Researcher: The target is a bacterial ABM domain-containing protein.

Target sequence: MIVVVSQAWTKPGEEHAAAYVALSAEFGACFRDHPGYRGRRLVRGVEDRTHFTHLRYFDSVADYEECTQHPDYQDHLVAMYEHLQPYESYPREFLEVVLDEEGYQG

Starting minibinder: SELEKNLRKLIKEMKELIDEIEANQEVSPESFETFQELIRAYRKYLKQVKEMEENGIPPSKELKKLVKEARETMKKLGELIEEMMNR

This is the structural model for those sequences.
């Protein structure tokens, strides 16, 4: 099982953060029915309230790549980008889960 | 039509931004802001096309061609932005 880690920073204000969370929830349509999808978490910085980290779990990197080919994938992404502030490039990470306690990922 | 004219302008501006980002190999704050303006225009024009269809006004062949090109160009631009922001 792998996790794909992405970072984003929203424009200041609760309106942009709330919109980003709502649009991220809609984005789930690109993943939820894929057989290699294992779930996801969208987490928010405790101190930096504009900072969001998206953790997506898949059986393999290939399963992730298949989800990115969903016909609506880019339309969901561009909608979320409207609420982001410009930031320096932050590499997307592809990480192997090496310890997974019962109930952590369901 | 005015919508066709707007879509041609949008497509041109998206292609110019793609060329700029590819040449610079980075997304400046100014380029990112331009991207966001293009997203708003893109969504507005596609909504107008959808409203035409819902009101029983079929889009012309030229309008359908422009919508397809706009979607393809926005897909390329979005993939490029995604690549630069997450590399």

All structures and binding effects here are computed rather than measured, and may be mistaken.

How would you characterise the effect of E79S on binding?

Modeller: Predicted binding is about the same, so the starting design stays. The binder's E79, on helix 3, only grazes the target's Q74. Serine forms a backbone hydrogen bond to that residue, but it apparently adds little.

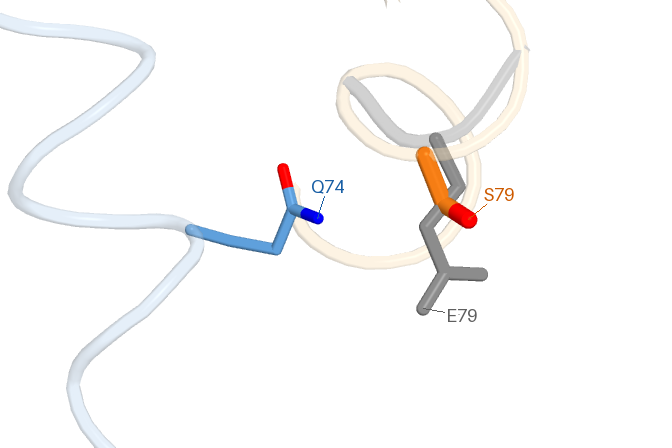
E79S beside the target's Q74, with the old side chain gray, the new one orange and target residues blue. Only one of the repeated predictions is pictured each time, with dashes for its possible hydrogen bonds; only those that persist from model to model count as bonds in the text.

Researcher: Could D19A/P29E boost affinity?

Modeller: Yes, predicted binding improves, and this becomes the best design so far. Binder position 19, on helix 1, has no lasting target contact with either side chain. On helix 2, E29 rests against the target's P86, as the proline did. The contacts don't explain the gain. Alanine and glutamate both generally suit helices, which might help, but neither change can be credited alone.

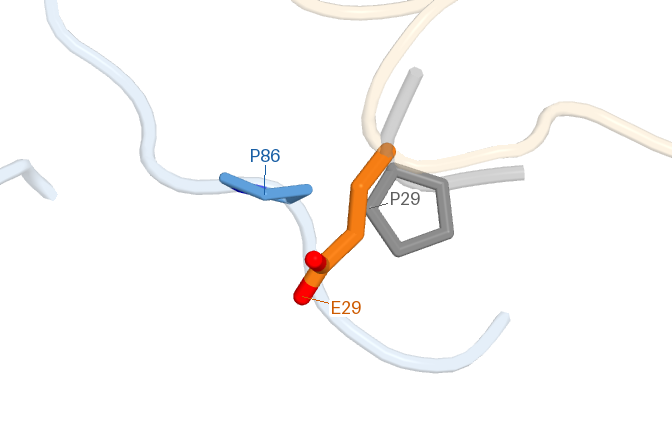
P29E beside the target's P86.

Researcher: What is the expected outcome of F32V, relative to that design?

Modeller: Binding is expected to be far worse. The binder's F32, on helix 2, lies against the target's Y81 and the loop residues L84, Q85 and P86. With valine, the binder has no reliably predicted placement. I infer that a small, branched side chain cannot cover the surface the ring spans.

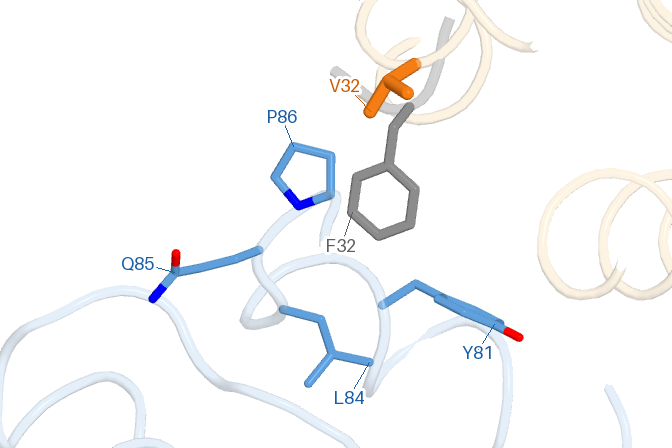
F32V with the target's Y81, L84, Q85 and P86.

Researcher: Does E29D/K75L make this a weaker binder?

Modeller: Yes, much weaker in the prediction. The binder's D29 still meets the target's P86, and L75, on helix 3, meets the target's Q74 as lysine did. Elsewhere, the binder's F35 loses contact with the target's V78. These small differences don't account for so large a drop, and either change could be responsible.

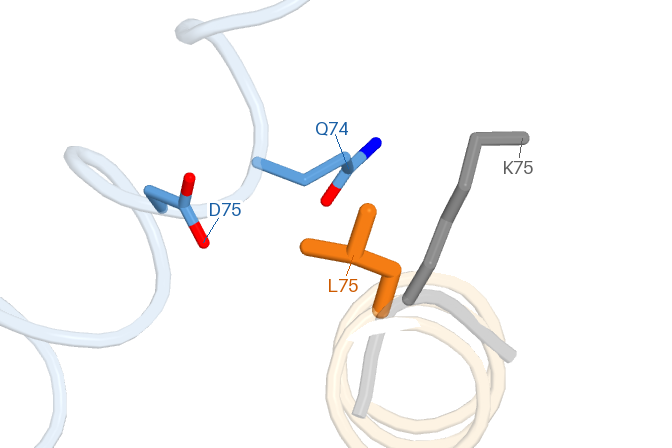
K75L near the target's Q74 and D75.

Researcher: How does R43D affect binding?

Modeller: Predicted binding suffers badly. The binder's R43, on helix 2, touches the target's A79 and forms a salt bridge with the target's E82. Aspartate does neither, probably because it is short and shares the glutamate's charge. The binder's F35, I39 and E82 also lose contacts with the target's V78 or Y81.

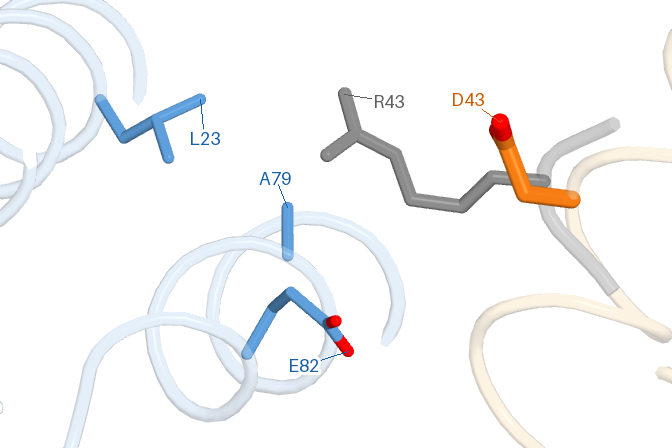
R43D with the target's L23, A79 and E82.

Researcher: Could F32W/M85Q strengthen binding?

Modeller: No, it is predicted to reduce it. The binder's W32 keeps the phenylalanine's contacts and adds a hydrogen bond to the backbone of the target's L84. On helix 3, Q85 retains methionine's packing on the target's Y87 and backbone pairing with Y90, adding hydrogen bonds involving Y87 and S89. However, the binder's F35 and I81 lose the target's V78 and Y81, respectively. The new bonds may not repay that lost packing, though the two changes can't be separated.

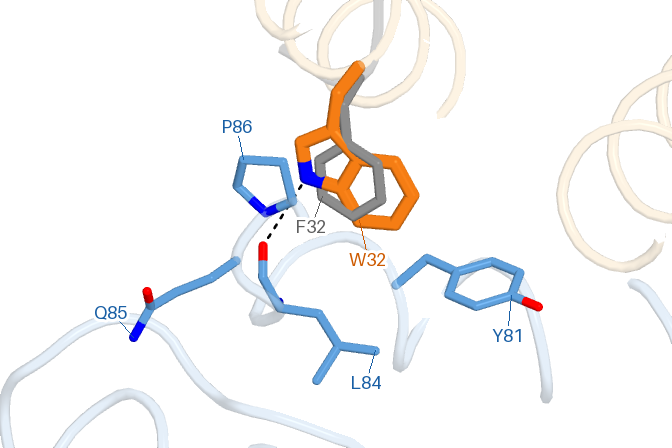
F32W with the target's Y81, L84, Q85 and P86.

Researcher: What should we expect from E82D in the binder?

Modeller: Improved predicted binding, making this the best design so far. The glutamate, on helix 3, packs against the target's L77, hydrogen-bonds to Y81 and forms a salt bridge with R92. Aspartate does all that and also packs against Y81, although the binder's R43 loses the target's A79. The shorter acid seems to fit more snugly while keeping the charge that complements the arginine.

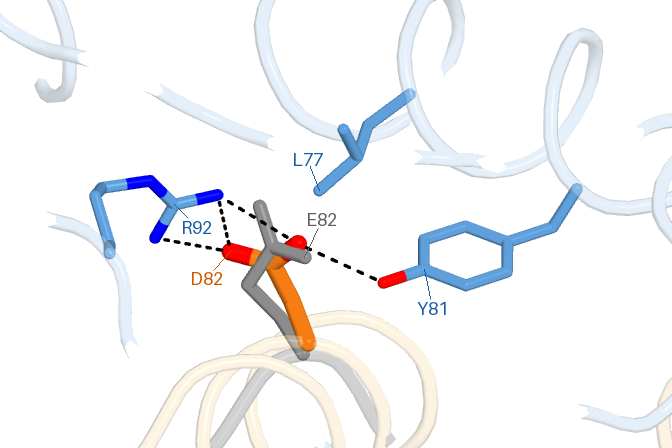
E82D with the target's L77, Y81 and R92.

Researcher: Would F35V weaken binding?

Modeller: Yes, by a large computed margin. The binder's F35, on helix 2, covers the target's V78 and Y81, whereas valine makes no consistent contact. The binder's Q36 and R40 also lose contacts with the target's E82, and its D82 loses the hydrogen bond to the target's Y81. Removing the ring appears to loosen the surrounding interface.

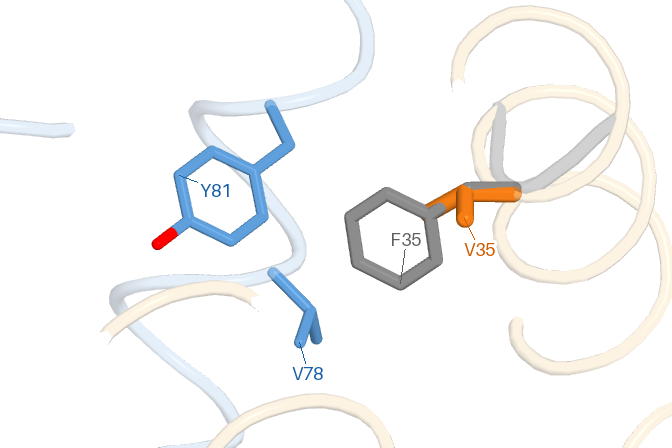
F35V with the target's V78 and Y81.

Researcher: How would you describe the effect of F35W?

Modeller: Unfavourable in the prediction, though less severe than valine. Tryptophan reaches the target's V78 but not Y81, and the binder's Y42 loses a hydrogen bond to the target's D75. With both a smaller and a larger residue faring worse, phenylalanine's shape probably matters as well as its hydrophobicity.

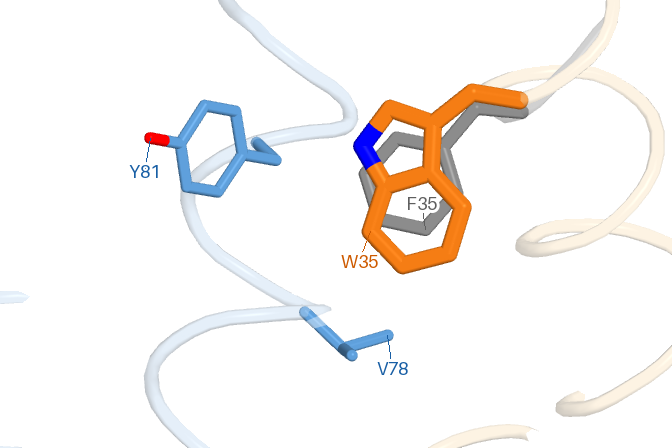
F35W with the target's V78 and Y81.

Researcher: Might D82R raise affinity?

Modeller: No, predicted affinity falls sharply. Arginine still touches the target's L77, but gives up the packing and hydrogen bond with Y81. It also puts a positive charge beside the target's R92, where aspartate made a salt bridge, and the binder's N86 loses its backbone pairing with that residue. Repulsion and extra length probably outweigh the contacts gained elsewhere.

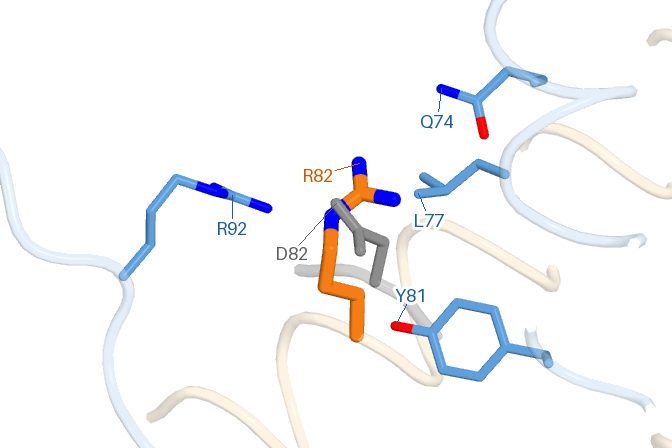
D82R with the target's Q74, L77, Y81 and R92.

Researcher: How is I39V/D82E expected to compare with the best design so far?

Modeller: It is expected to bind far less well. The binder's I39, on helix 2, contacts the target's V78, Y81 and E82, while valine reaches only V78. Glutamate at binder position 82 keeps the salt bridge with the target's R92 but loses L77 and Y81. Both changes withdraw contact from that tyrosine, so both may contribute.

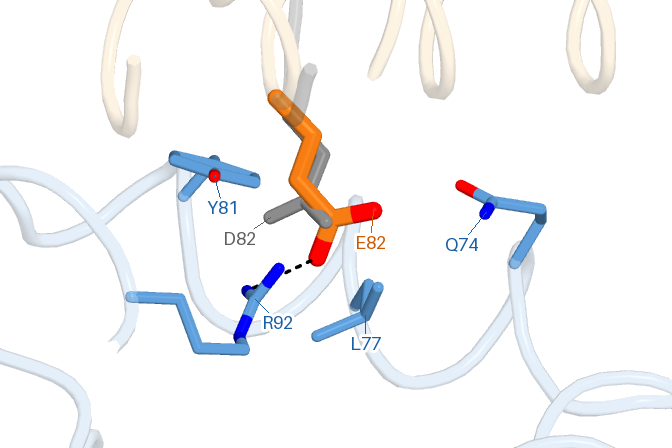
D82E with the target's Q74, L77, Y81 and R92.

Researcher: Is the binder weaker with G78V?

Modeller: It is stronger, in fact, by prediction, and this is now the best design so far. The binder's G78, on helix 3, hardly reaches the target's Q74 and V78. Valine packs against both, and against the target's L77 and Y81. It likely fills a largely hydrophobic gap left by glycine. That seems to outweigh the contacts that the binder's F35, R40 and Y42 lose with the target's V78, E82 and D75, respectively.

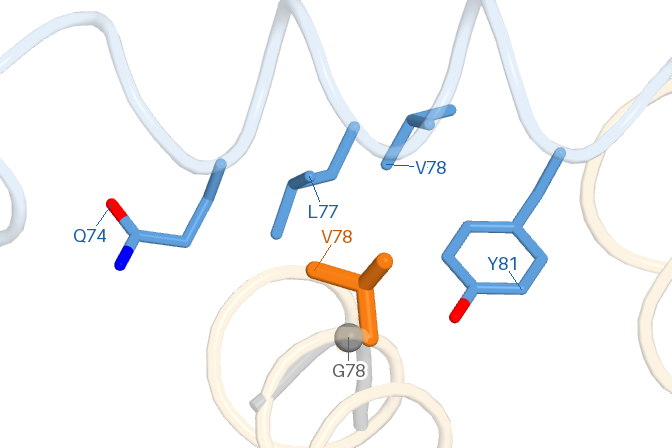
G78V with the target's Q74, L77, V78 and Y81.

Researcher: What effect does F32Y have?

Modeller: A strongly unfavourable one on predicted binding. Tyrosine keeps the ring's contacts and, like tryptophan, hydrogen-bonds to the backbone of the target's L84. Meanwhile the binder's Q36 loses its own bond to that backbone, and its E29 leaves the target's P86, although polar contacts appear elsewhere. The hydroxyl may disturb a close fit, but the contacts don't fully explain the size of the loss.

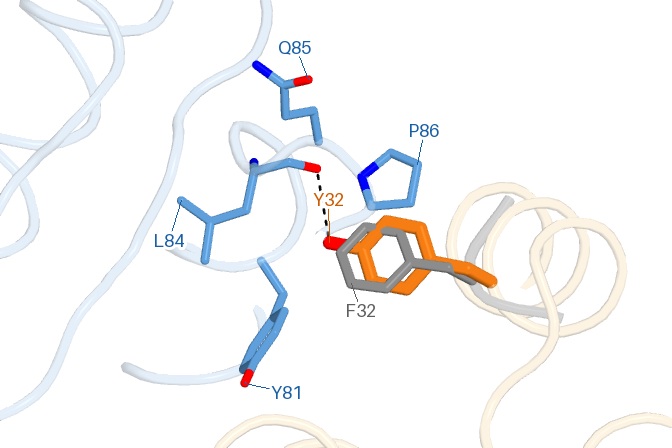
F32Y with the target's Y81, L84, Q85 and P86.

Researcher: Could D82E on its own improve binding?

Modeller: No, modelled binding is far worse. Glutamate keeps the packing and hydrogen bond with the target's Y81 but loses L77 and the salt bridge to R92. The binder's V78 also loses the target's Q74. Glutamate's contacts vary between designs, but it never matches aspartate's full set, which suggests that length matters here alongside charge.

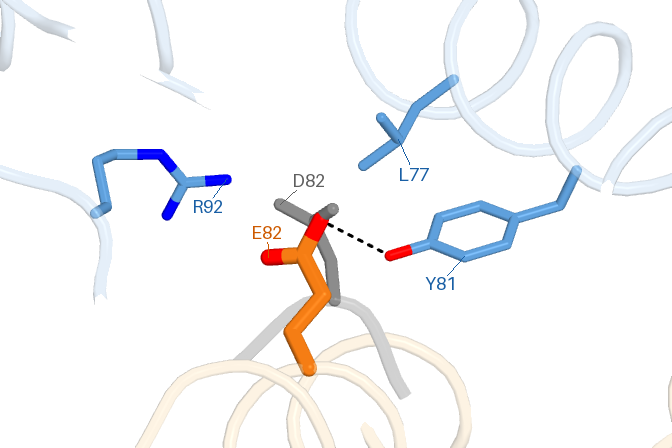
D82E with the target's L77, Y81 and R92.

Researcher: What is the outlook for R87F?

Modeller: Binding is predicted to be greatly impaired. The binder's last residue, R87, only brushes the target's S89, Y90 and P91. Phenylalanine is similarly loose and also skims R92. The ring finds no firm hydrophobic seat, but these faint contacts don't explain the drop.

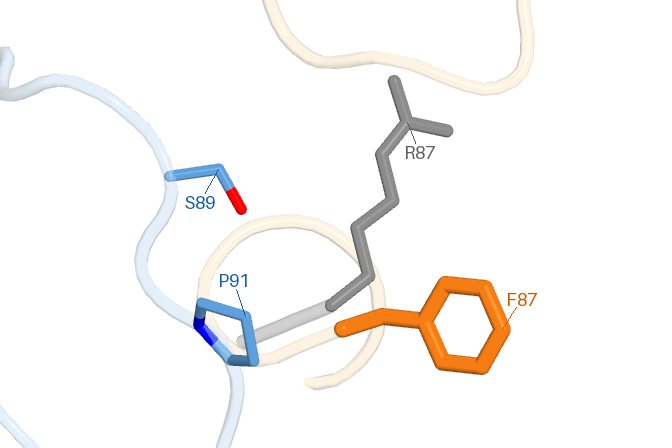
R87F near the target's S89 and P91.

Researcher: Does F32L/R43M weaken the interaction?

Modeller: Yes, it is predicted to be weaker. The binder's L32 holds only the target's P86, giving up Y81, L84 and Q85. Its M43 touches the target's A79 but cannot form arginine's salt bridge with the target's E82. The binder's R40 takes over that pairing, which may soften the loss. Either change could contribute.

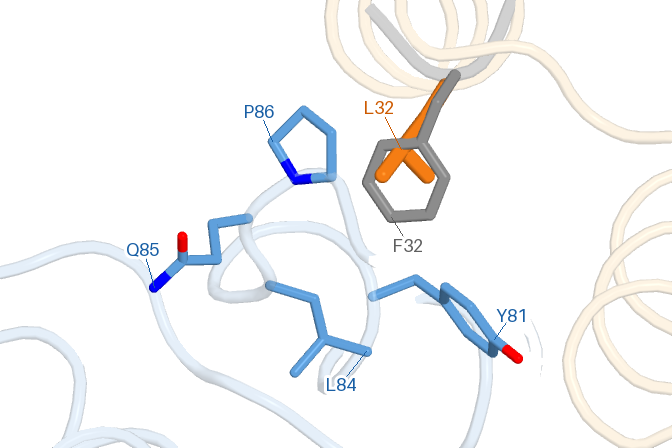
F32L with the target's Y81, L84, Q85 and P86.

Researcher: How would you characterise I39L?

Modeller: Predicted binding suffers greatly. Leucine keeps the target's V78 and E82 but loses Y81, and the binder's V78 loses the target's Q74 and Y81. A new salt bridge from the binder's K75 to the target's D75 doesn't compensate. Leucine and isoleucine are the same size, so branching probably determines the fit.

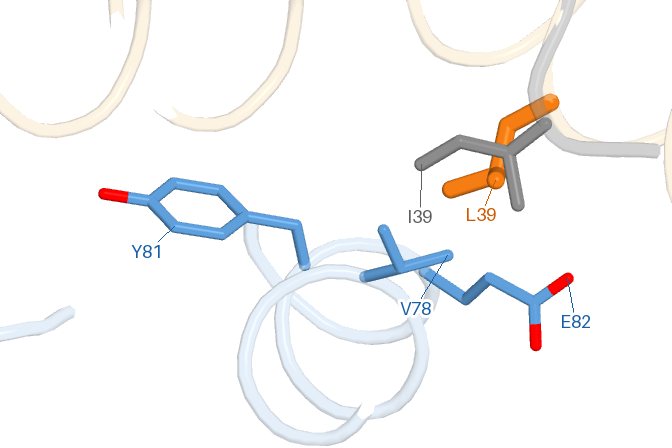
I39L with the target's V78, Y81 and E82.

Researcher: Could R71D/K75E enhance affinity?

Modeller: No, expected affinity declines. On helix 3, the binder's R71 lightly touches the target's D75, while aspartate makes no lasting contact. The binder's E75 still meets the target's Q74, but its I39 loses the target's E82. Replacing two positive charges with negative ones near the target's D75 is plausibly unfavourable, though neither change is isolated.

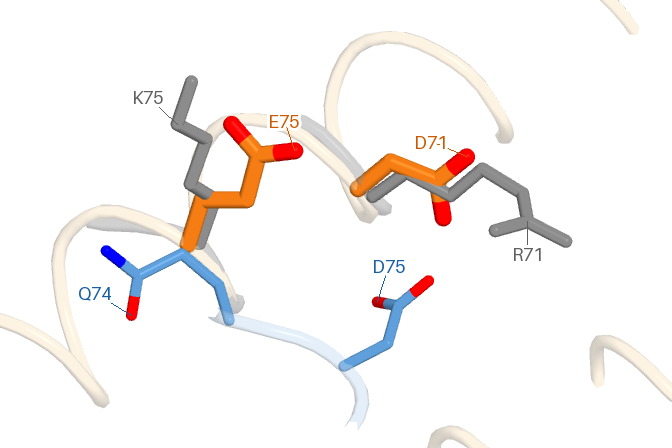
K75E and R71D near the target's Q74 and D75.

Researcher: Which design is best overall?

Modeller: The one carrying D19A/P29E/G78V/E82D. It is predicted to bind far better than the starting design, with a confidently modelled interface.

Final sequence: SELEKNLRKLIKEMKELIAEIEANQEVSEESFETFQELIRAYRKYLKQVKEMEENGIPPSKELKKLVKEARETMKKLVELIDEMMNR

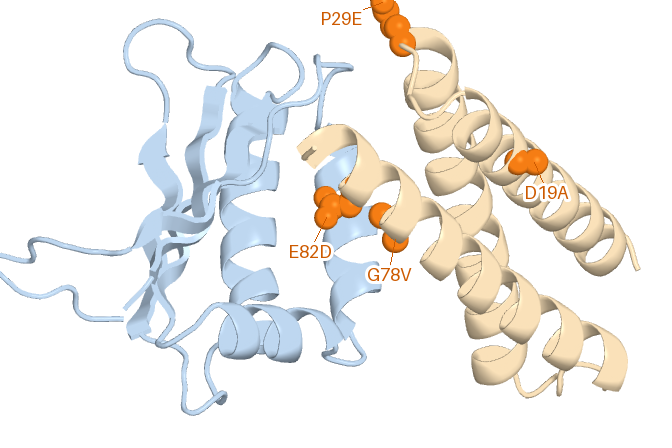
The final complex, with the target pale blue, the binder pale orange and side chains that differ from the start as orange spheres.

Researcher: What does this target want from a binder?

Modeller: The predictions favour close packing around the target's Y81 and V78 from binder helices 2 and 3. That means phenylalanine at binder positions 32 and 35, isoleucine at 39, and valine rather than glycine at 78. They also favour complementary charges: a short aspartate at binder position 82 facing the target's R92, and arginine at 43 facing the target's E82.

The binder's Q36 bonds to the target's backbone, and its M85 and N86 pair through their backbones with the target's Y90 and R92, though none of these is varied alone.

The predictions argue against shrinking or enlarging those phenylalanines, reshaping I39, lengthening D82, putting like charges opposite each other, or ending the binder with phenylalanine. Extra hydrogen bonds bring no predicted gain in these variants, so preserving the close fit comes first.